# A Nanobody on a Bacterial S24/S26-Type Peptidase Domain: How Side Chains Shape an Interface

The surface covered by the binder is a mixture of β-strands and loops on a bacterial protein, the Peptidase S24/S26A/S26B/S26C domain-containing protein; the sequence used may be one domain of it. Oily side chains from the strands make up much of this surface, with proline-rich loop and charged residues around them. The binder is a nanobody, a single antibody domain that makes contact mainly through its three variable loops, CDR1, CDR2 and CDR3.

Both the structures and the verdicts below were computed, each verdict being inferred from the interface of a predicted model, and none was measured. Whether any candidate really binds is unknown.

Target sequence: MGDEHAYALEISGDSMQPLYREGDIVIVSPAAMPRRGDRVVVKTRDGEVLAKELVRMTPRTVDLRSLNPEYEDRQIPAAEVLWVARIIWATQ

Starting nanobody sequence: QVQLQESGGGLVQAGGSLRLSCAASRSISNIIFVNWYRQPPGMQRELVATIWQGGDTIYADSVKGRFTISRDRARNTVYLQMNSLKPEDTGVYYCNAILFGPRSLSAYEYWGQGTQVTVSS

Co-folded model of the target and the binder:
Amino acid sequence: MGDEHAYALEISGDSMQPLYREGDIVIVSPAAMPRRGDRVVVKTRDGEVLAKELVRMTPRTVDLRSLNPEYEDRQIPAAEVLWVARIIWATQ
Amino acid sequence: QVQLQESGGGLVQAGGSLRLSCAASRSISNIIFVNWYRQPPGMQRELVATIWQGGDTIYADSVKGRFTISRDRARNTVYLQMNSLKPEDTGVYYCNAILFGPRSLSAYEYWGQGTQVTVSS
Repeated sequence: MGDEHAYALEISGDSMQPLYREGDIVIVSPAAMPRRGDRVVVKTRDGEVLAKELVRMTPRTVDLRSLNPEYEDRQIPAAEVLWVARIIWATQ
Repeated sequence: QVQLQESGGGLVQAGGSLRLSCAASRSISNIIFVNWYRQPPGMQRELVATIWQGGDTIYADSVKGRFTISRDRARNTVYLQMNSLKPEDTGVYYCNAILFGPRSLSAYEYWGQGTQVTVSS
């Protein structure tokens, strides 16, 4: 029986590039609301999956900073976000 | 499969209170969070409040200080206590739960049927 506060997720495909590649394992914790500065996984209702640094999360928006300067920061309307969870460990 | 059922809506005078309940058909130990949304007449559905698995909460600015989201794990129920109600709080209130799937970052999303809240002036 796994820990109710942490989930291991295997990356499939390339939707979380550049940060994570196919086969990488990330551990996320949905138990607590993510804080500014946390690395997070965000899944949108359109199916996009992002790994970024959380700047701010409000009922209206989720503001994300790219960890790789070659990629853009994102501001995603909260209505388009399916879920957000904090990354607590990754295989890289 | 999880089923969500809202209850506790109704007609209330401005300044009054209601407590909405969202009962889950079984334990939801793999939740990410539970949301309350509302849809005012003729408007888009908007997020009102969220509670994470561990109890952290976030509220829309329009309801901060007046609404409280909470959970009773033993009853598999999430509540929205609504105090100091205003006519602009009128709408259909929906609960929504997001649970992790077992692999590939999948998630399960469940919605209740909605409960009407009408606040008269």

Residues are numbered sequentially along each chain, not by an antibody numbering scheme. In the starting model, the binder's Trp52 in CDR2 lay against the target's Ala32, Met33, Pro34 and Met57. From CDR3, the binder's Phe100 and Leu105 met the oily surface that includes the target's Leu9 and Trp83. Charge pairs joined the binder's Asp56 to the target's Arg35, and the binder's Glu109 to the target's Arg45. Each candidate below was compared with the baseline, meaning the best design up to that point.

## The CDR2 edge near Met57 and Pro59

The first candidate combined S29E in CDR1 with I58M and Y59I in CDR2. It was favored by the calculation and became the new baseline, carrying all of its mutations forward. Before the change, the binder's Ile58 packed against the target's Met33, Thr58 and Pro59; Met58 kept the last two and exchanged Met33 for Met57. Glu29 gave up Ser29's contact with the target's Glu4 and came only lightly near His5 and Tyr7, while position 59 stayed at the fringe of Pro59. Methionine's long, oily side chain probably suited this edge, but the mutations were not separated, so none can be given the credit.

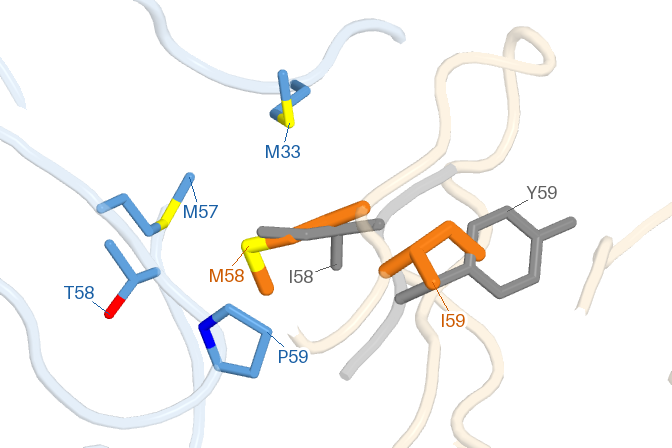
I58M and Y59I near the target's Met33, Met57, Thr58 and Pro59, with the old side chains in gray, the new ones in orange and the target's residues in blue. These views use one predicted model apiece and draw its polar contacts as dashes; the discussion ignores those that don't recur across predictions.

The next candidate carried M58Y alone, and its computed binding went down sharply. The baseline stayed as it was. Met58 had rested on the target's Met57, Thr58 and Pro59, whereas the model could not place Tyr58 reliably. Tyrosine is bulkier, more rigid and more polar than either isoleucine or methionine, which may be why it was poorly accommodated here.

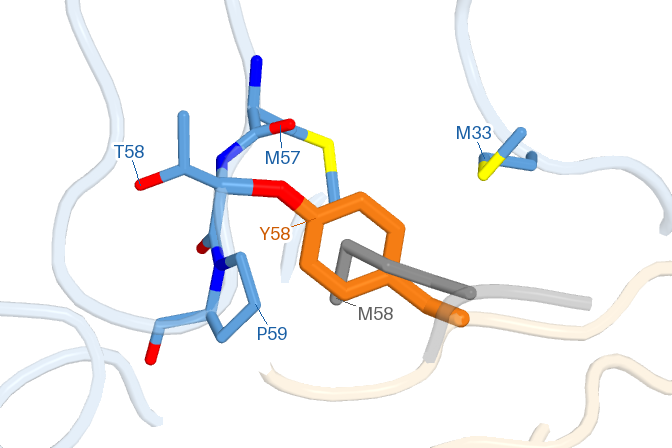
M58Y near the target's Met33, Met57, Thr58 and Pro59.

## The oily patch around Pro30 and Trp83

Another candidate joined I32R in CDR1, G55N in CDR2 and S106R in CDR3. It was predicted to bind much more weakly, and the baseline was kept. The binder's Ile32 had packed against the target's Pro30 and Trp83; Arg32 instead formed hydrogen bonds with His5 and Tyr7. Asn55 and Arg106 found no lasting partner on the target. Elsewhere, Phe100 lost its contact with the target's Val28, and Leu105 lost its backbone hydrogen bond to Lys43. A likely contributor was the placement of a charged side chain where an oily one had been, though the mutations came as a set.

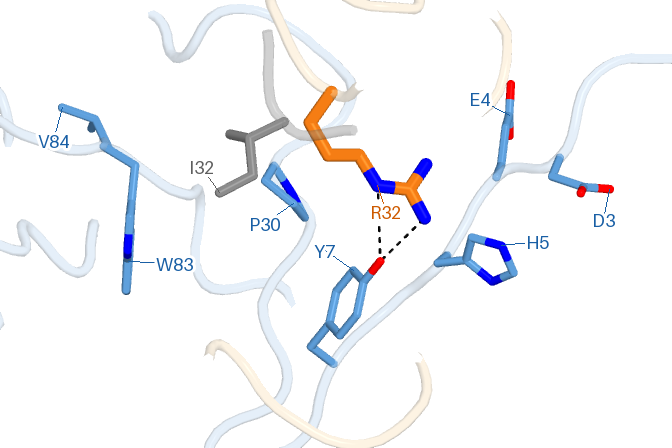
I32R near the target's Asp3, Glu4, His5, Tyr7, Pro30, Trp83 and Val84.

I32V, W52V and F100W were then tried together. The calculation strongly disfavored this candidate, leaving the baseline unchanged. In the baseline, the binder's Ile32 and Phe100 shared the target's Pro30 and Trp83, with Phe100 also touching Tyr7 and Val28, while Trp52 covered Ala32, Met33, Pro34 and Met57. None of the replacements had a trustworthy modelled position. Valine is much smaller than tryptophan, so W52V may have given up useful oily surface, but the test could not say which mutation mattered most.

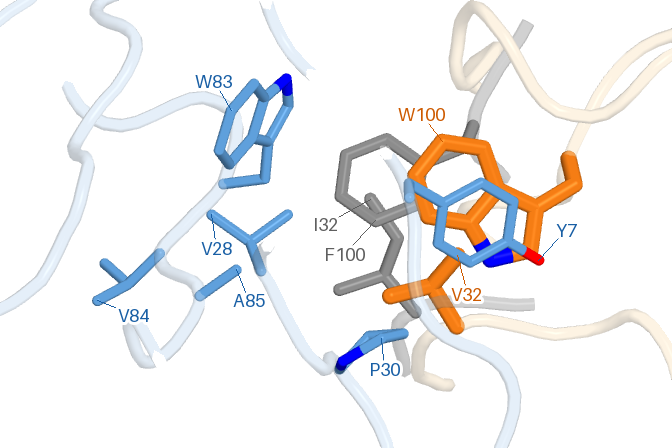
F100W and I32V, with the variant laid onto the earlier design's pose, near the target's Tyr7, Val28, Pro30, Trp83, Val84 and Ala85.

## The CDR3 contact with the strands

A single mutation, L105F, came next. Its computed binding went up, and Phe105 joined the baseline. The binder's Leu105 had packed on the target's Leu9, Val49 and Trp83. Phe105 kept those neighbors, added Glu10, Ile11, Met16 and Val41, and retained the backbone hydrogen bond to Lys43. The larger aromatic side chain probably covered more of this mostly oily surface.

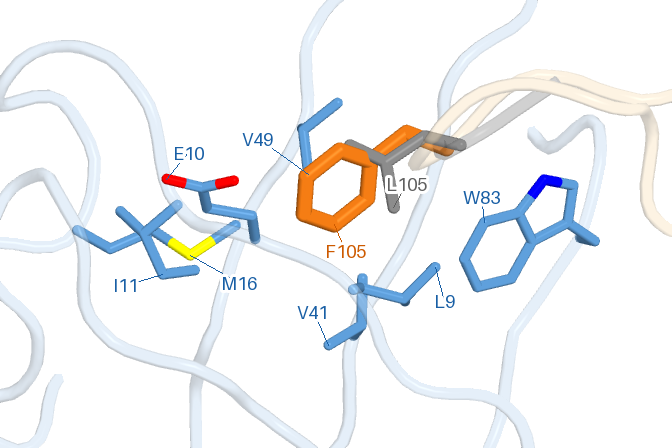
L105F near the target's Leu9, Glu10, Ile11, Met16, Val41, Val49 and Trp83.

## The CDR2 turn over Pro30 and Ala31

With Q53A, predicted binding was essentially unchanged, and the baseline was retained. The binder's Gln53 had packed on the target's Pro30 and shared a backbone-to-backbone hydrogen bond with it. Ala53 made the same kinds of contact with the neighboring Ala31. Since the smaller side chain still found a place on the loop, glutamine's polar end was probably not essential.

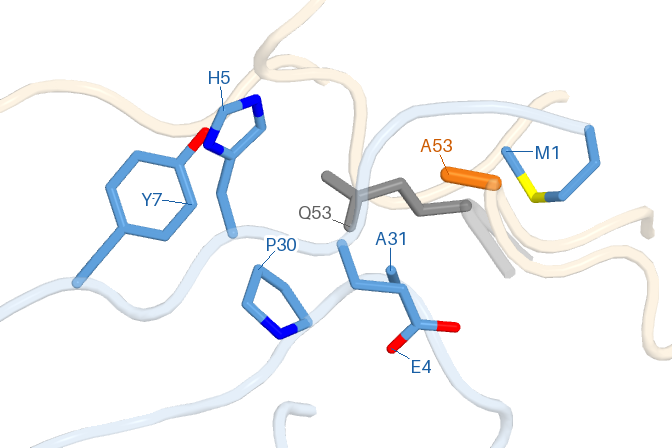
Q53A near the target's Met1, Glu4, His5, Tyr7, Pro30 and Ala31.

A wider change combined G54H in CDR2 with I98P and F105W in CDR3. This candidate was predicted to bind far more weakly, so nothing was carried forward. In the baseline, Gly54 held a backbone-to-backbone hydrogen bond with the target's Ala31, Ile98 packed on Trp83, and Phe105 spread across the strands. The model gave no dependable position for any of the new residues. Proline restricts the backbone, which may have disturbed CDR3, but the separate effects remained unknown.

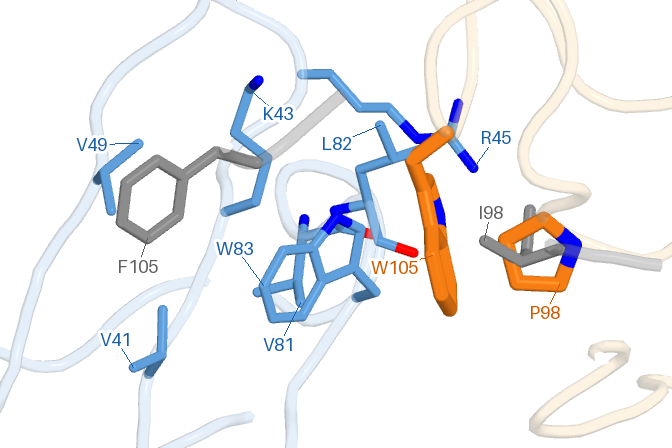
F105W and I98P, with the variant laid onto the earlier design's pose, near the target's Val41, Lys43, Arg45, Val49, Val81, Leu82 and Trp83.

I32L, D56L and S104P were also tested as a group. The calculation disfavored them by a wide margin, and the baseline stood. The binder's Asp56 had paired with the target's Arg35 and, through its side chain, hydrogen-bonded to the backbone of Met33. Ser104 had packed on Leu9, with its side chain hydrogen-bonded to the backbone of Glu10, and Ile32 had packed on Pro30 and Trp83. The new residues could not be placed with confidence. Leucine cannot replace aspartate's negative charge opposite Arg35, a plausible part of the loss.

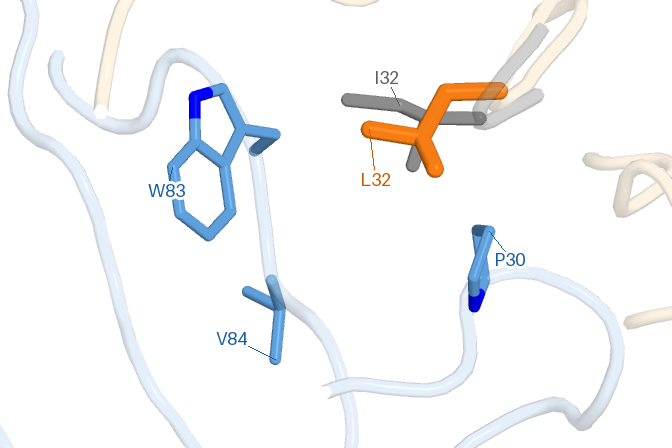
I32L near the target's Pro30, Trp83 and Val84.

G54F tested the glycine position by itself. Computed binding fell steeply, and Gly54 was kept. The original glycine had met the target's Ala31 through its backbone, but the modelled position of Phe54 was unreliable. Glycine has no side chain, so there was probably too little room for a large aromatic one.

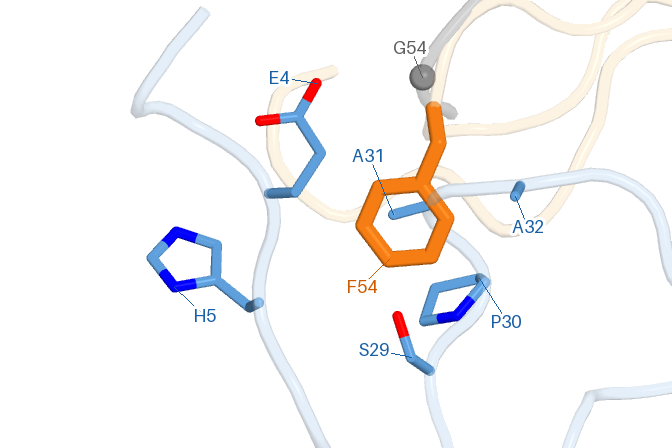
G54F, with the variant laid onto the earlier design's pose, near the target's Glu4, His5, Ser29, Pro30, Ala31 and Ala32.

For Q53M, the calculation gave about the same result as for the baseline, which did not change. Gln53's packing and backbone hydrogen bond at the target's Pro30 gave way to light contacts between Met53 and His5, Pro30 and Ala31. An oily side chain thus did as well as a polar one, in keeping with the neutral result for alanine.

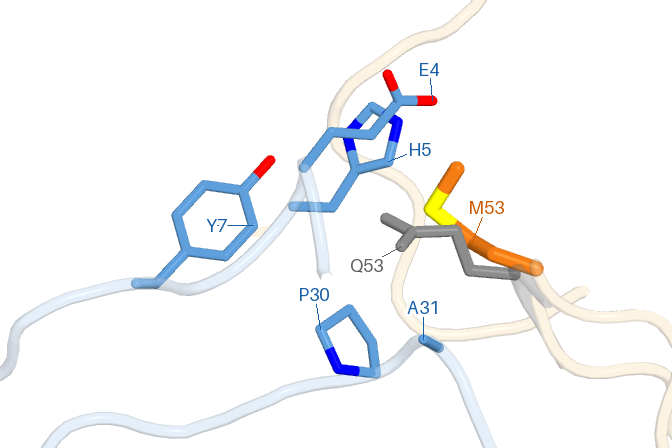
Q53M near the target's Glu4, His5, Tyr7, Pro30 and Ala31.

## The CDR3 packing around Leu82, Trp83 and Val28

A107Y was strongly disfavored by the calculation, and the baseline kept Ala107. That alanine had packed on the target's Leu82; Tyr107 kept this contact and added Lys43. Phe105 lost its contact with Glu10, and Trp52 exchanged Val84 for Ala32. These modest shifts do not explain so large a drop, although tyrosine's extra bulk may have been costly in ways the contacts do not show.

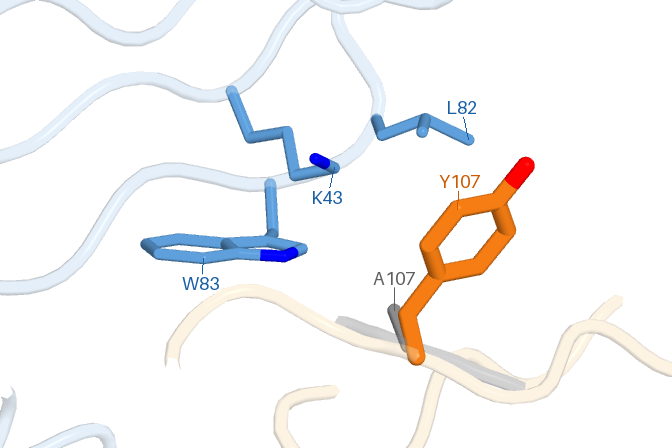
A107Y near the target's Lys43, Leu82 and Trp83.

The candidate with F100Y was predicted to bind much more weakly, and Phe100 stayed in the baseline. Phe100 had packed on the target's Tyr7, Val28, Pro30 and Trp83. Tyr100 kept Tyr7 and Pro30 and reached His5, but lost Val28 and Trp83. The salt bridge between the binder's Asp56 and the target's Arg35 also disappeared. Tyrosine's added hydroxyl is polar, probably a poor match for this oily patch.

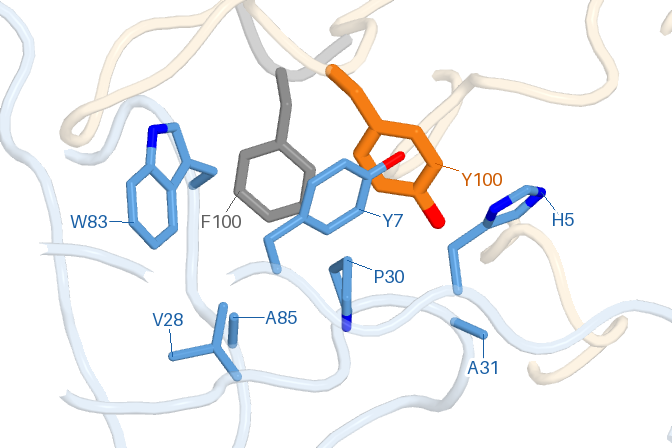
F100Y near the target's His5, Tyr7, Val28, Pro30, Ala31, Trp83 and Ala85.

D56Q, S104N and F105L were combined in a further candidate. Computed binding went down by a large amount, and the baseline remained in place. Gln56 still packed on the target's Met33 and gained Ala32, but the charge pair with Arg35 and the side-chain hydrogen bond to Met33's backbone were gone. Asn104 preserved Ser104's contacts with Leu9 and Glu10. Leu105 kept Leu9, Val49, Trp83 and the backbone bond to Lys43, but not the wider reach of Phe105. Lost charge and lost oily contact both fit the result, and their shares cannot be divided.

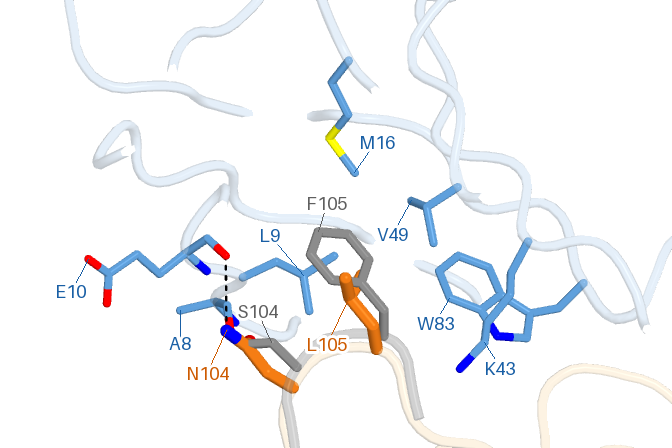
F105L and S104N near the target's Ala8, Leu9, Glu10, Met16, Lys43, Val49 and Trp83.

## The rims of CDR1 and CDR2

I31L, a mutation in CDR1, was predicted to bind more tightly and entered the baseline. Both Ile31 and Leu31 only grazed the target's Pro30. The main recorded change lay elsewhere, as the binder's Trp52 moved from Val84 to Ala32. The contacts do not account for the gain.

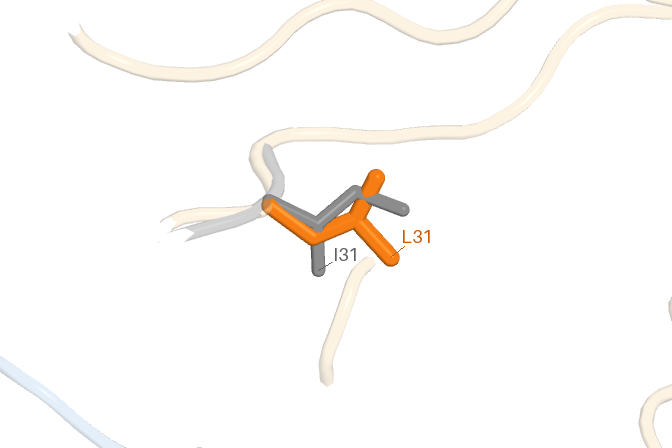
I31L in CDR1, where no target residue is close enough to be drawn.

Q53G was disfavored by the calculation, and the baseline retained Gln53. The glutamine had packed on the target's Pro30, while Gly53 made only slight contact with Ala31. Glu29 lost its backbone hydrogen bond to Tyr7, Asp56 lost Ala32, and Ser104 lost Leu9. Alanine and methionine had been neutral here, so the difference may lie in glycine's lack of any side chain and its more flexible backbone.

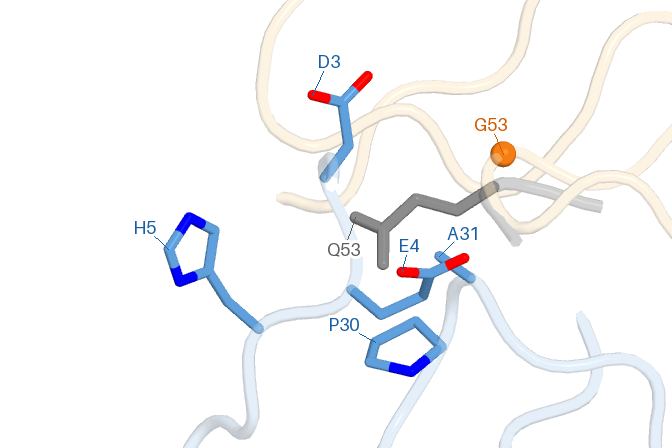
Q53G near the target's Asp3, Glu4, His5, Pro30 and Ala31.

With D56Y, computed binding dropped severely, and Asp56 was retained. Aspartate had packed on the target's Ala32 and Met33, hydrogen-bonded to Met33's backbone and paired with Arg35. Tyr56 had no reliable modelled position. A neutral ring cannot replace the negative charge facing Arg35, which probably contributed to the loss.

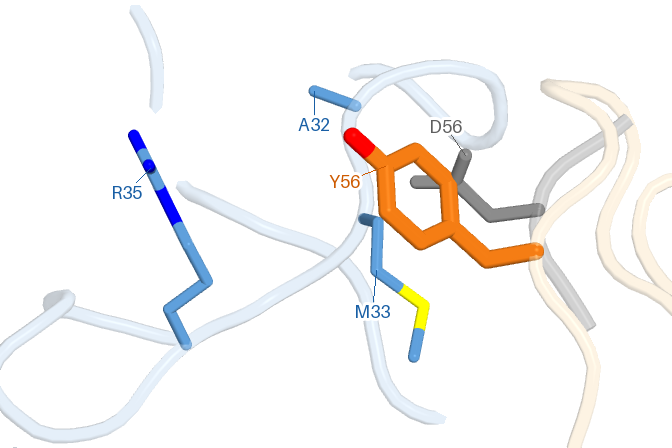
D56Y near the target's Ala32, Met33 and Arg35.

## CDR1 and CDR3 together

N30Y in CDR1 was paired with S104A and F105M in CDR3. The candidate was predicted to bind more weakly, and the baseline held. Asn30 had packed on the target's Tyr7, but Tyr30 only skimmed His5. Ala104 packed on Ala8 and Leu9 without the former side-chain hydrogen bond to Glu10's backbone. Met105 kept Leu9 and Val49 but lost Ile11, Met16, Val41, Trp83 and the backbone bond to Lys43. The reduced oily contact at 105 may have mattered, but it was not tested alone.

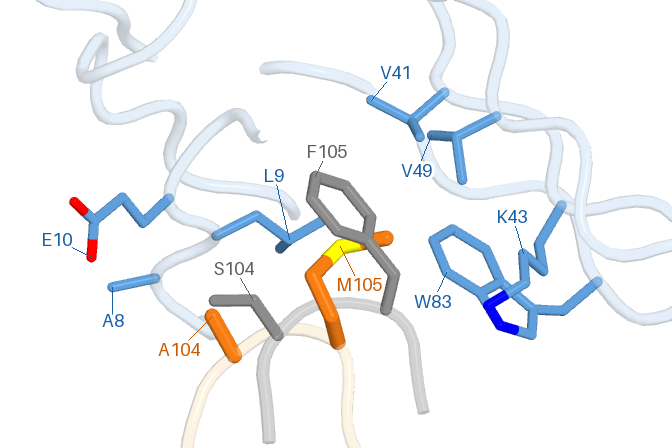
F105M and S104A near the target's Ala8, Leu9, Glu10, Val41, Lys43, Val49 and Trp83.

## The final interface and what this target wants

The overall best was the baseline carrying S29E, I31L, I58M, Y59I and L105F. It was predicted to bind far more tightly than the starting nanobody.

Final nanobody sequence: QVQLQESGGGLVQAGGSLRLSCAASRSIENLIFVNWYRQPPGMQRELVATIWQGGDTMIADSVKGRFTISRDRARNTVYLQMNSLKPEDTGVYYCNAILFGPRSFSAYEYWGQGTQVTVSS

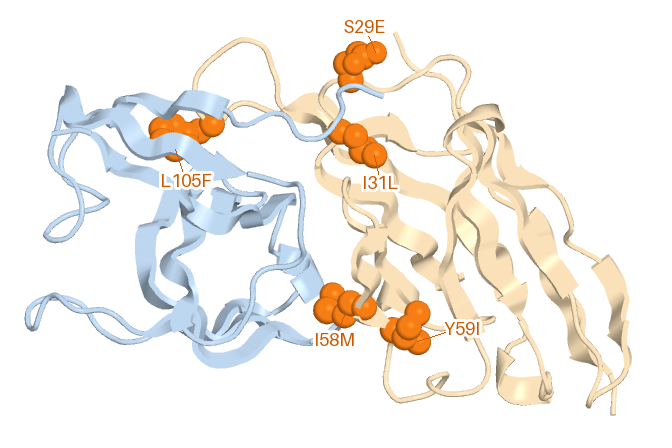
The whole final complex, with the target in pale blue, the binder in pale orange and the side chains that differ from the start as orange spheres.

The predictions favored broad, oily contact from CDR3. Phenylalanine at binder position 105 beat leucine in a direct test, while tryptophan, methionine and a return to leucine appeared only in weaker combinations. Phe100 suited the patch around the target's Val28, Pro30 and Trp83, where tyrosine alone was costly. Ile32 and Trp52 also served oily surfaces, but their replacements were never isolated.

In CDR2, an aspartate at 56 was favored opposite the target's Arg35; tyrosine failed alone in the calculation, and leucine and glutamine failed in groups. Position 58 favored an oily, flexible side chain over tyrosine, though methionine's advantage over isoleucine was not isolated. Gly54 and Ala107 were best left small, since a large aromatic residue was strongly disfavored at each. Position 53 accepted glutamine, alanine or methionine, but not glycine.

Leu31 was favored for reasons the contacts do not reveal, and the separate values of Glu29 and Ile59 remain open. The modelled charge pairs from the binder's Glu109 to the target's Arg45, and from its Arg73 to Asp3, were never tested by mutation, so keeping them is a sensible precaution rather than a demonstrated need.